Biochemist: The target is a bacterial OmpA-like domain-containing protein: MYGIYFDTGQSVIKPESEAAMSEIAKLLKKEAGMKVNVVGHTDNVGGIDSNMKLSQARADAVVQALVGKYGIGANRLKAYGVGPLAPVASNDTEEGKAKNRRVELVKQ

The starting binder is a nanobody, numbered sequentially along its chain: QVQLVETGGGLVQPGGSLRLSCTASGFTFIIELATWYRQAPGKQRELVAVIVDAIGLRNYTDSVRGRFTISRDNTKNMVYLQMNSLKPEDTAVYYCNVNHLDSWGQGTQVTVSS

In silico complex, binder last:
Amino acid sequence: MYGIYFDTGQSVIKPESEAAMSEIAKLLKKEAGMKVNVVGHTDNVGGIDSNMKLSQARADAVVQALVGKYGIGANRLKAYGVGPLAPVASNDTEEGKAKNRRVELVKQ
Amino acid sequence: QVQLVETGGGLVQPGGSLRLSCTASGFTFIIELATWYRQAPGKQRELVAVIVDAIGLRNYTDSVRGRFTISRDNTKNMVYLQMNSLKPEDTAVYYCNVNHLDSWGQGTQVTVSS
């Protein structure tokens, strides 16, 4: 449900996603037993090995922020990087690629 | 140290089927994410399929969607790729990977030829 976005080739959370990060942290603090899967994605640009690693790095960056900045227990968060194989928009346009450069949080 | 062993390749006619297996060995190892890749001669390695059971994710590159099925058996630390309706362009060495390991197996050769 929540999307956290990234620029091409980067695993740094974009400033416009800070509000989404804050809302996710509020939900996790309110629901103390909730565990989430943190799933990183890429667009289709670049090599496959690098995209697999980048998607994992994006998921890890979101986990690190939730743990370090917002105090969420690390045992509540599981990061996965799935590369470019699960697009939510067409990789034929820059607008679609931007939507695919994302991390999604999914309730366990 | 984790080791990956791919088996199940062979020579098959167009339209045929093969089932590849990937055994991951190493201590207390739980497969959380698994992938299959392939590499044809003179081409770059490409990602074929991904599975993450915990999030209900199974997905495939477009050229194999509807023909290949990735699956796994955690009780045996096994990952599978069922390949149906094989075509000459599926000819490649197939490799598995699990949990983003930096190591690779030797792969298994799939050859689709009349």

Structural biologist: All the structures and outcomes we discuss are predicted rather than measured, and real binding may differ.

Biochemist: What happens to binding in the D102E mutant?

Structural biologist: It likely stays put. Asp102, in the binder's CDR3 loop, forms a salt bridge with the target's Lys53. The longer glutamate keeps the charge but hardly meets that lysine, which suggests the bridge contributes little. The mutation is not kept.

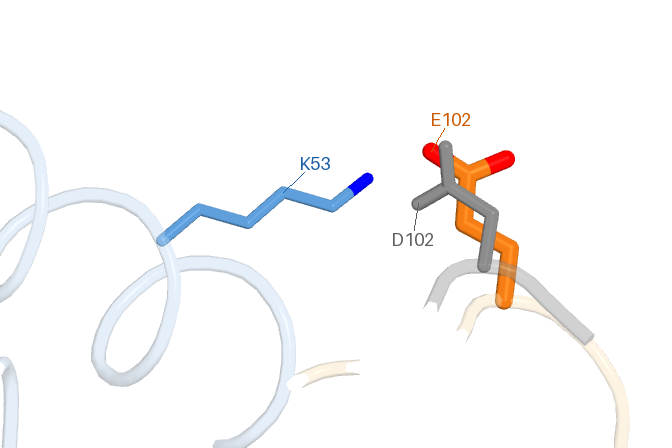
D102E beside the target's Lys53, with the old side chain gray, the new one orange and target residues blue. These views use one predicted model apiece and draw its polar contacts as dashes; the description keeps to bonds found in a majority of the models.

Biochemist: Does V50S with N59H favour or disfavour binding?

Structural biologist: Neither, by the prediction, so the starting design stays. In CDR2, Val50 rests against the target's Leu85, which the smaller serine only grazes. His59, like Asn59, touches Leu85 and hydrogen-bonds to its backbone. New contacts from the binder's Leu33 to the target's Met52, and from the binder's Ala54 to the target's Tyr80, may offset the lost packing.

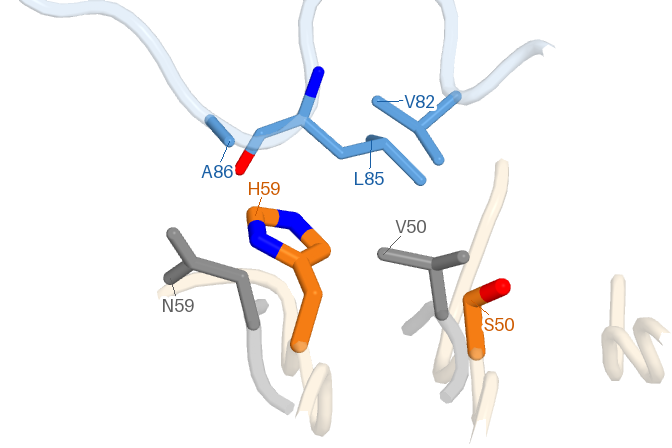
N59H and V50S with the target's Val82, Leu85 and Ala86.

Biochemist: Where does I55F with N59D land relative to the best design so far?

Structural biologist: Far below it in predicted binding. Ile55 in CDR2 lies against the target's Asn37, Val39 and Tyr80, while the binder's Asn59 bonds to the target's Leu85 backbone. The mutant cannot be placed reliably. Extra bulk or a charge beside a hydrophobic patch could be responsible, but the two are not separated.

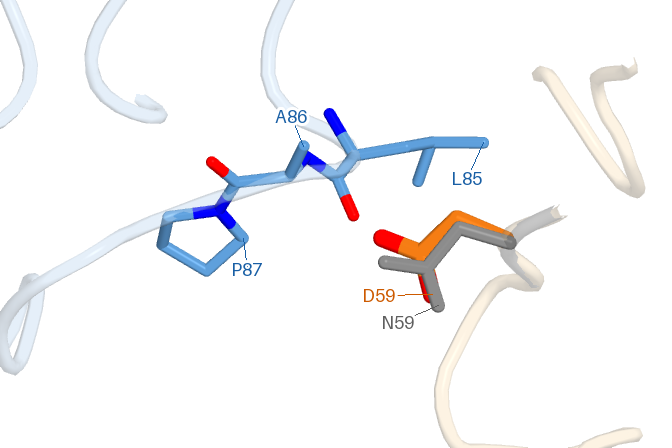
N59D, laid onto the earlier design's pose, with the target's Leu85, Ala86 and Pro87.

Biochemist: Does the E32L mutant bind less well than the best design so far?

Structural biologist: Yes, it is expected to bind much less well. Glu32 in CDR1 leans on the target's Lys78 and forms a salt bridge with it. With leucine, no dependable binding arrangement emerges. I infer that an acidic side chain suits the surroundings of this lysine better than a greasy one.

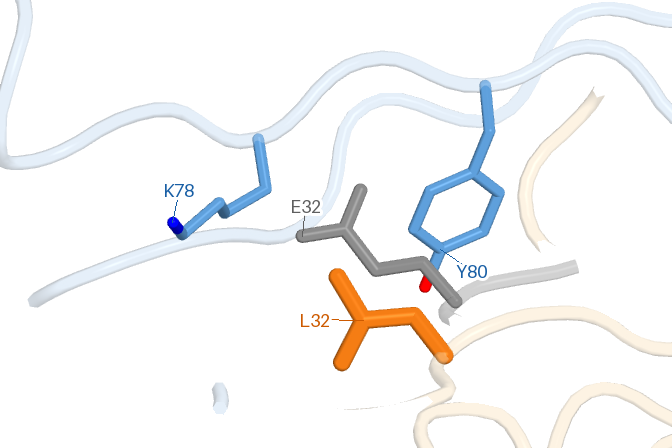
E32L with the target's Lys78 and Tyr80.

Biochemist: How does E32I with D102Y alter recognition of the target?

Structural biologist: Predicted recognition worsens sharply, and the binder's position becomes uncertain. The mutations remove the acids that paired with the target's Lys78 and Lys53. Isoleucine may repeat the problem seen with E32L, although the tyrosine could contribute too.

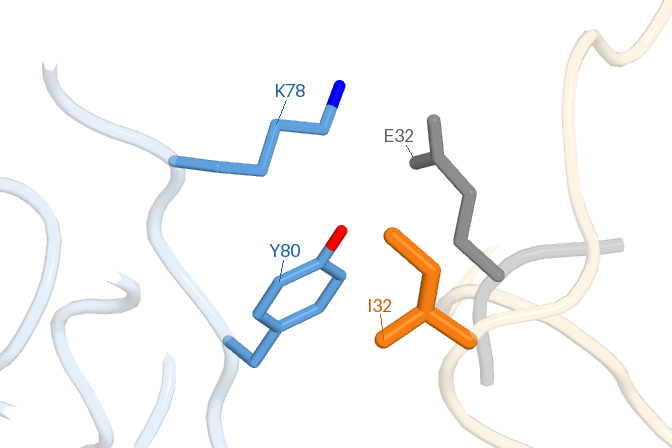
E32I with the target's Lys78 and Tyr80.

Biochemist: For binding, is D102N an upgrade or a downgrade?

Structural biologist: A sideways move in the prediction, and it is not kept. Asparagine resembles aspartate in size but has no charge, and it scarcely reaches the target's Lys53. As with D102E, that salt bridge appears dispensable.

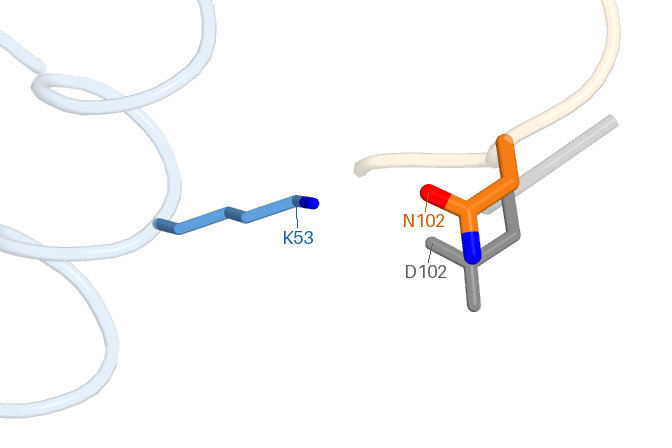
D102N with the target's Lys53.

Biochemist: What happens to binding with V50Y and H100I together?

Structural biologist: It likely drops steeply, and the model finds no convincing complex. His100 in CDR3 had packed against the target's Met52 and Gln56, hydrogen-bonding to Gln56 and the Gly81 backbone. An isoleucine side chain cannot make such bonds, and tyrosine may be too large where the binder's Val50 met the target's Leu85. Either could explain the drop.

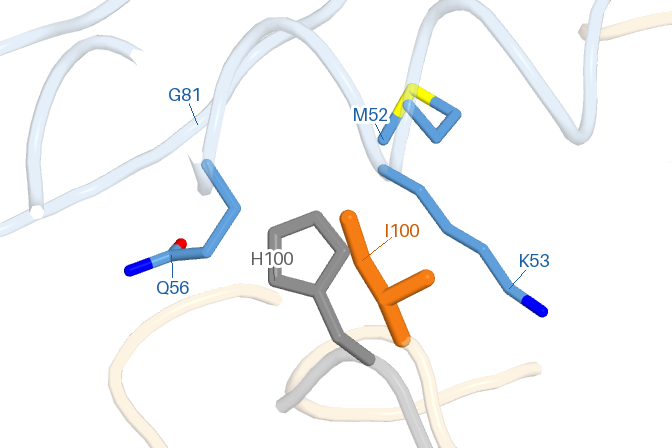
H100I, laid onto the earlier design's pose, with the target's Met52, Lys53, Gln56 and Gly81.

Biochemist: Does V52F favour or disfavour binding?

Structural biologist: It is predicted to favour binding, and this becomes the best design so far. Val52 in CDR2 reached only the target's Tyr80, whereas phenylalanine spans Val39, Tyr80 and Val82. The larger ring plausibly covers this hydrophobic surface more fully.

The binder also shifts. Its Glu32 now meets the target's Tyr80, its Ile55 the target's Val106, and its Leu57 the target's Leu85. Its Tyr37 and Ile55 leave the target's Ile48 and Asn37, respectively. The salt bridge to the target's Lys78 goes too, so that bond is not essential in this arrangement.

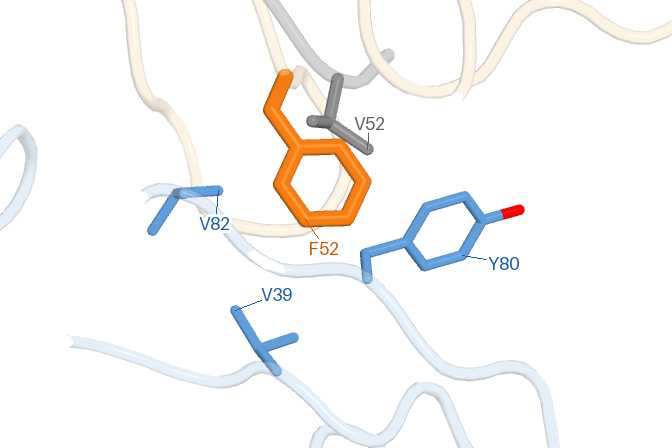
V52F with the target's Val39, Tyr80 and Val82.

Biochemist: Where does F52Q land relative to that design?

Structural biologist: Far below it, as computed. Glutamine keeps contact with the target's Tyr80 but gives up Val39 and Val82, and the binder's Leu57 comes off the target's Leu85. A flexible, polar amide seems a poor substitute for the ring on this patch.

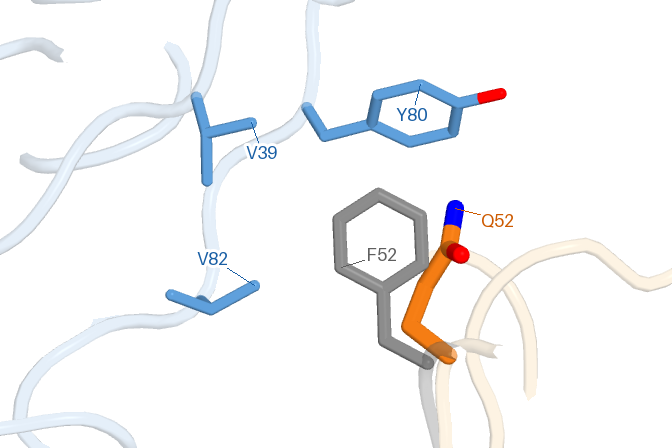
F52Q with the target's Val39, Tyr80 and Val82.

Biochemist: Does the N99H mutant bind less well than the best design so far?

Structural biologist: No, it is expected to bind about as well. Asn99 in CDR3 sits against the target's Tyr80, and histidine does the same, apparently adding nothing with its ring. The asparagine stays.

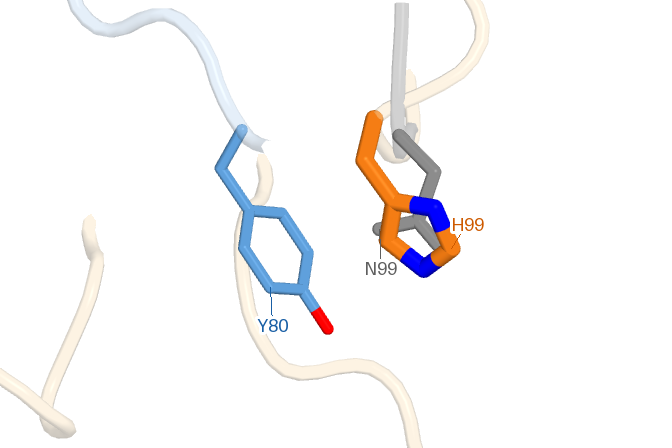
N99H with the target's Tyr80.

Biochemist: How does L33F with L57F alter recognition?

Structural biologist: Modelled recognition becomes far worse. Leu33 in CDR1 touched the target's Tyr80, and Leu57 in CDR2 lay across the target's Val82, Leu85 and Ala86. The rigid rings may not fit where the leucines did, but there is no trustworthy structure to show which one matters.

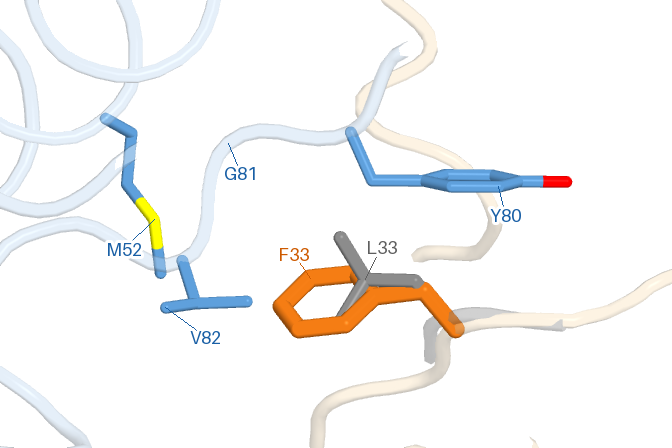
L33F with the target's Met52, Tyr80, Gly81 and Val82.

Biochemist: Is V50I with N59L an upgrade or a downgrade?

Structural biologist: A large predicted downgrade. The binder's Ile50 touches the target's Leu85 as valine did. Its Leu59 also packs there, giving up asparagine's hydrogen bond to the Leu85 backbone, and its Leu57 loses the target's Ala86. These modest changes do not clearly explain so large a fall.

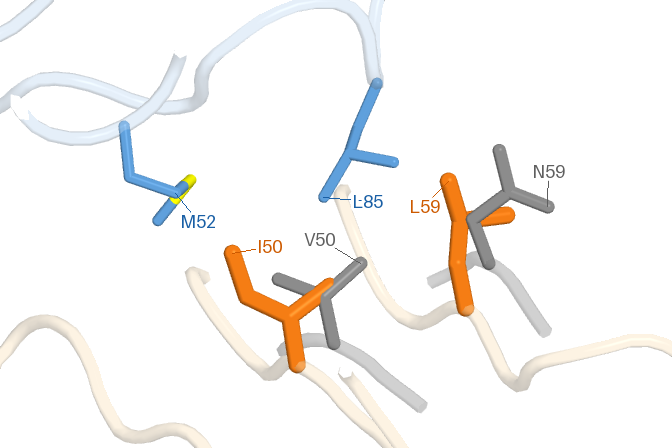
V50I and N59L with the target's Met52 and Leu85.

Biochemist: What happens to binding with E32D and N59F?

Structural biologist: It likely goes up, and both mutations join V52F in the best design so far. The binder's Glu32 only rested on the target's Tyr80. The shorter aspartate keeps that contact, hydrogen-bonds to the tyrosine and restores the salt bridge with the target's Lys78. The binder's Phe59 trades the backbone hydrogen bond for packing against the target's Leu85, so that bond is not required. The binder's Ile55 and Leu57 lose the target's Val106 and Ala86, respectively. Either mutation, or both, could supply the gain.

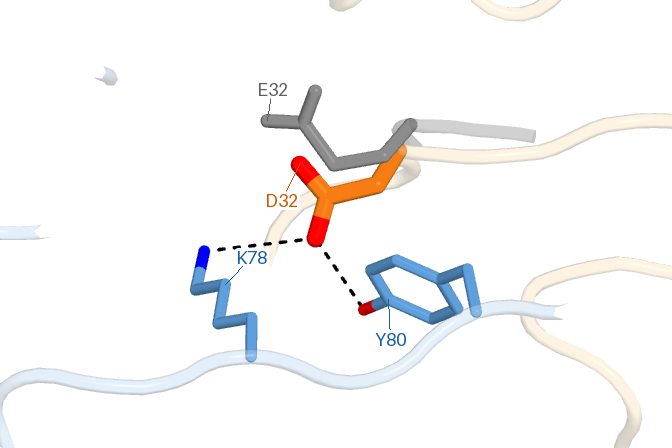
E32D with the target's Lys78 and Tyr80.

Biochemist: Does L33Y with N99W favour or disfavour binding?

Structural biologist: It strongly disfavours predicted binding. Both original residues touched the target's Tyr80, and both replacements still do. The binder's Tyr33 adds the target's Val82 and a hydrogen bond to the Gly81 backbone, while its Trp99 adds the target's Lys78. However, the binder's His100 no longer packs against the target's Gln56. The large rings may disturb the neighbouring fit, but the contacts alone do not account for the result.

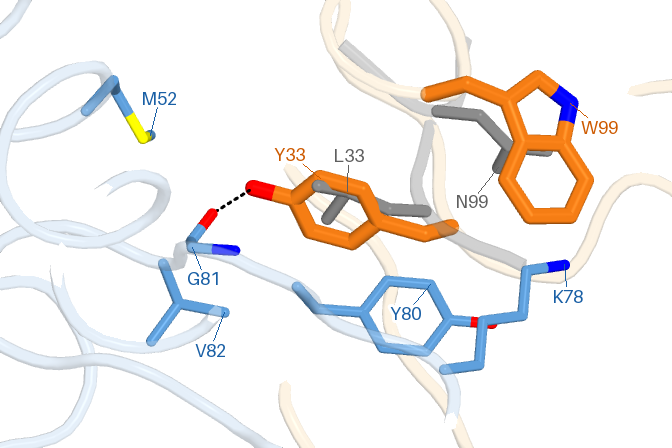
L33Y and N99W with the target's Met52, Lys78, Tyr80, Gly81 and Val82.

Biochemist: Where does F52I land relative to the best design so far?

Structural biologist: Far below it in the prediction. Isoleucine retains the target's Tyr80 but misses Val39 and Val82. The binder's Ala54 and Ile55 settle onto that tyrosine, with Ile55 also trading the target's Val82 for Asn37. The binder's Asp32 loses its hydrogen bond to the tyrosine, and its Leu57 leaves the target's Leu85. Being hydrophobic is apparently not enough at position 52.

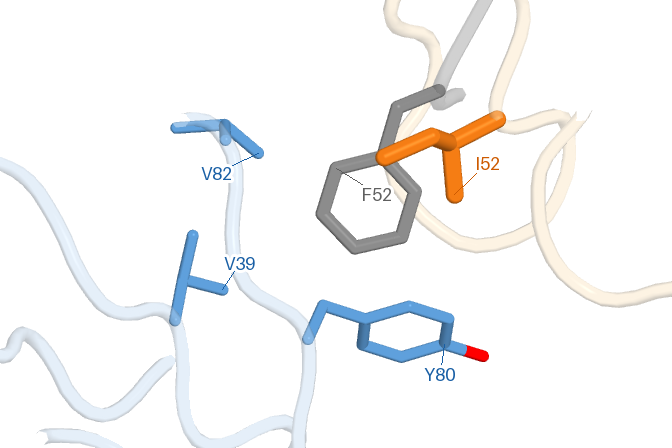
F52I with the target's Val39, Tyr80 and Val82.

Biochemist: Does the mutant with L33F and N99T bind less well?

Structural biologist: Yes, its expected binding is much weaker. The binder's Phe33 keeps leucine's contact with the target's Tyr80 and adds Val82, while its Thr99 largely withdraws from the tyrosine that asparagine touched. Every mutant with a ring at binder position 33 fares badly, which hints at a size limit, but each carries a second mutation.

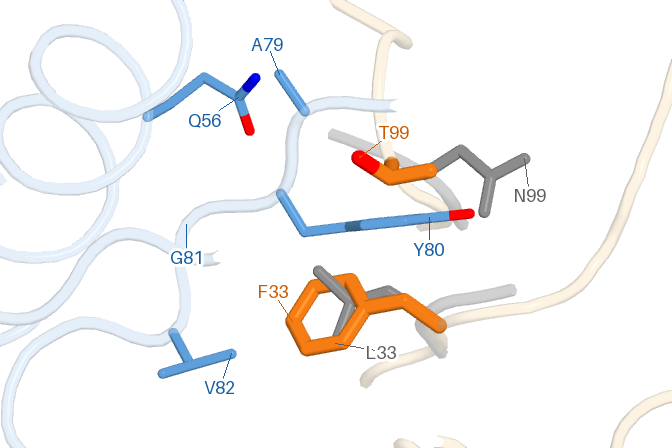
L33F and N99T with the target's Gln56, Ala79, Tyr80, Gly81 and Val82.

Biochemist: How does F52V alter recognition?

Structural biologist: Predicted recognition worsens, so phenylalanine stays. Valine holds the target's Tyr80 but loses Val39 and Val82. The binder's Asp32 again loses its hydrogen bond, and its Ile55 and Leu57 leave the target's Val82 and Leu85, respectively. Its Leu33 gains the target's Met52, its Ala54 gains the target's Tyr80, and its Tyr37 hydrogen-bonds to the target's Asp49, evidently without compensating. The contacts do not explain why valine costs less than isoleucine.

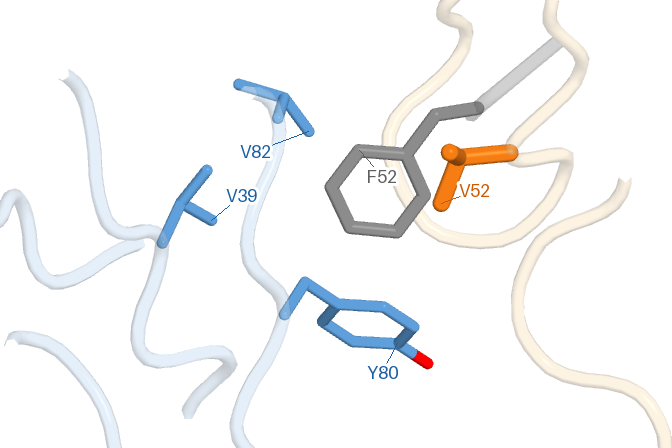
F52V with the target's Val39, Tyr80 and Val82.

Biochemist: Which design is best overall?

Structural biologist: The one carrying E32D, V52F and N59F, with a confidently modelled interface and far better predicted binding than the start: QVQLVETGGGLVQPGGSLRLSCTASGFTFIIDLATWYRQAPGKQRELVAVIFDAIGLRFYTDSVRGRFTISRDNTKNMVYLQMNSLKPEDTAVYYCNVNHLDSWGQGTQVTVSS

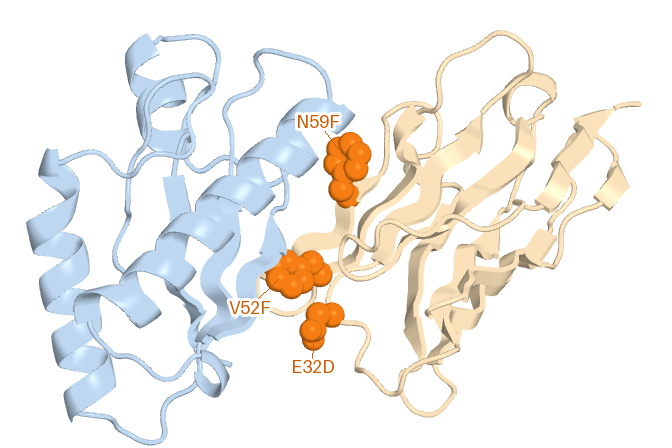
The whole final complex, with the target pale blue, the binder pale orange and side chains that differ from the start as orange spheres.

Biochemist: What does this target want from a binder?

Structural biologist: The predictions favour hydrophobic coverage of the target's Val39, Tyr80, Val82 and Leu85, mostly from CDR2. The clearest preference is for phenylalanine at binder position 52, flanked by Ile55 and Leu57. The binder's Val50, Phe59 and framework Leu47 gather around the target's Leu85.

Around that core, they favour an acid at binder position 32, with aspartate engaging the target's Lys78 and Tyr80. The best design also keeps its Leu33 and Asn99 on that tyrosine, and its His100 against the target's Met52, Gln56 and Gly81 backbone. Histidine is tolerated at binder position 99, as are glutamate and asparagine at 102.

They disfavour smaller or polar replacements for the binder's Phe52 and aliphatic side chains at 32. Rings at 33, larger residues at 50 and loss of His100 also look risky, although that evidence comes only from paired mutations.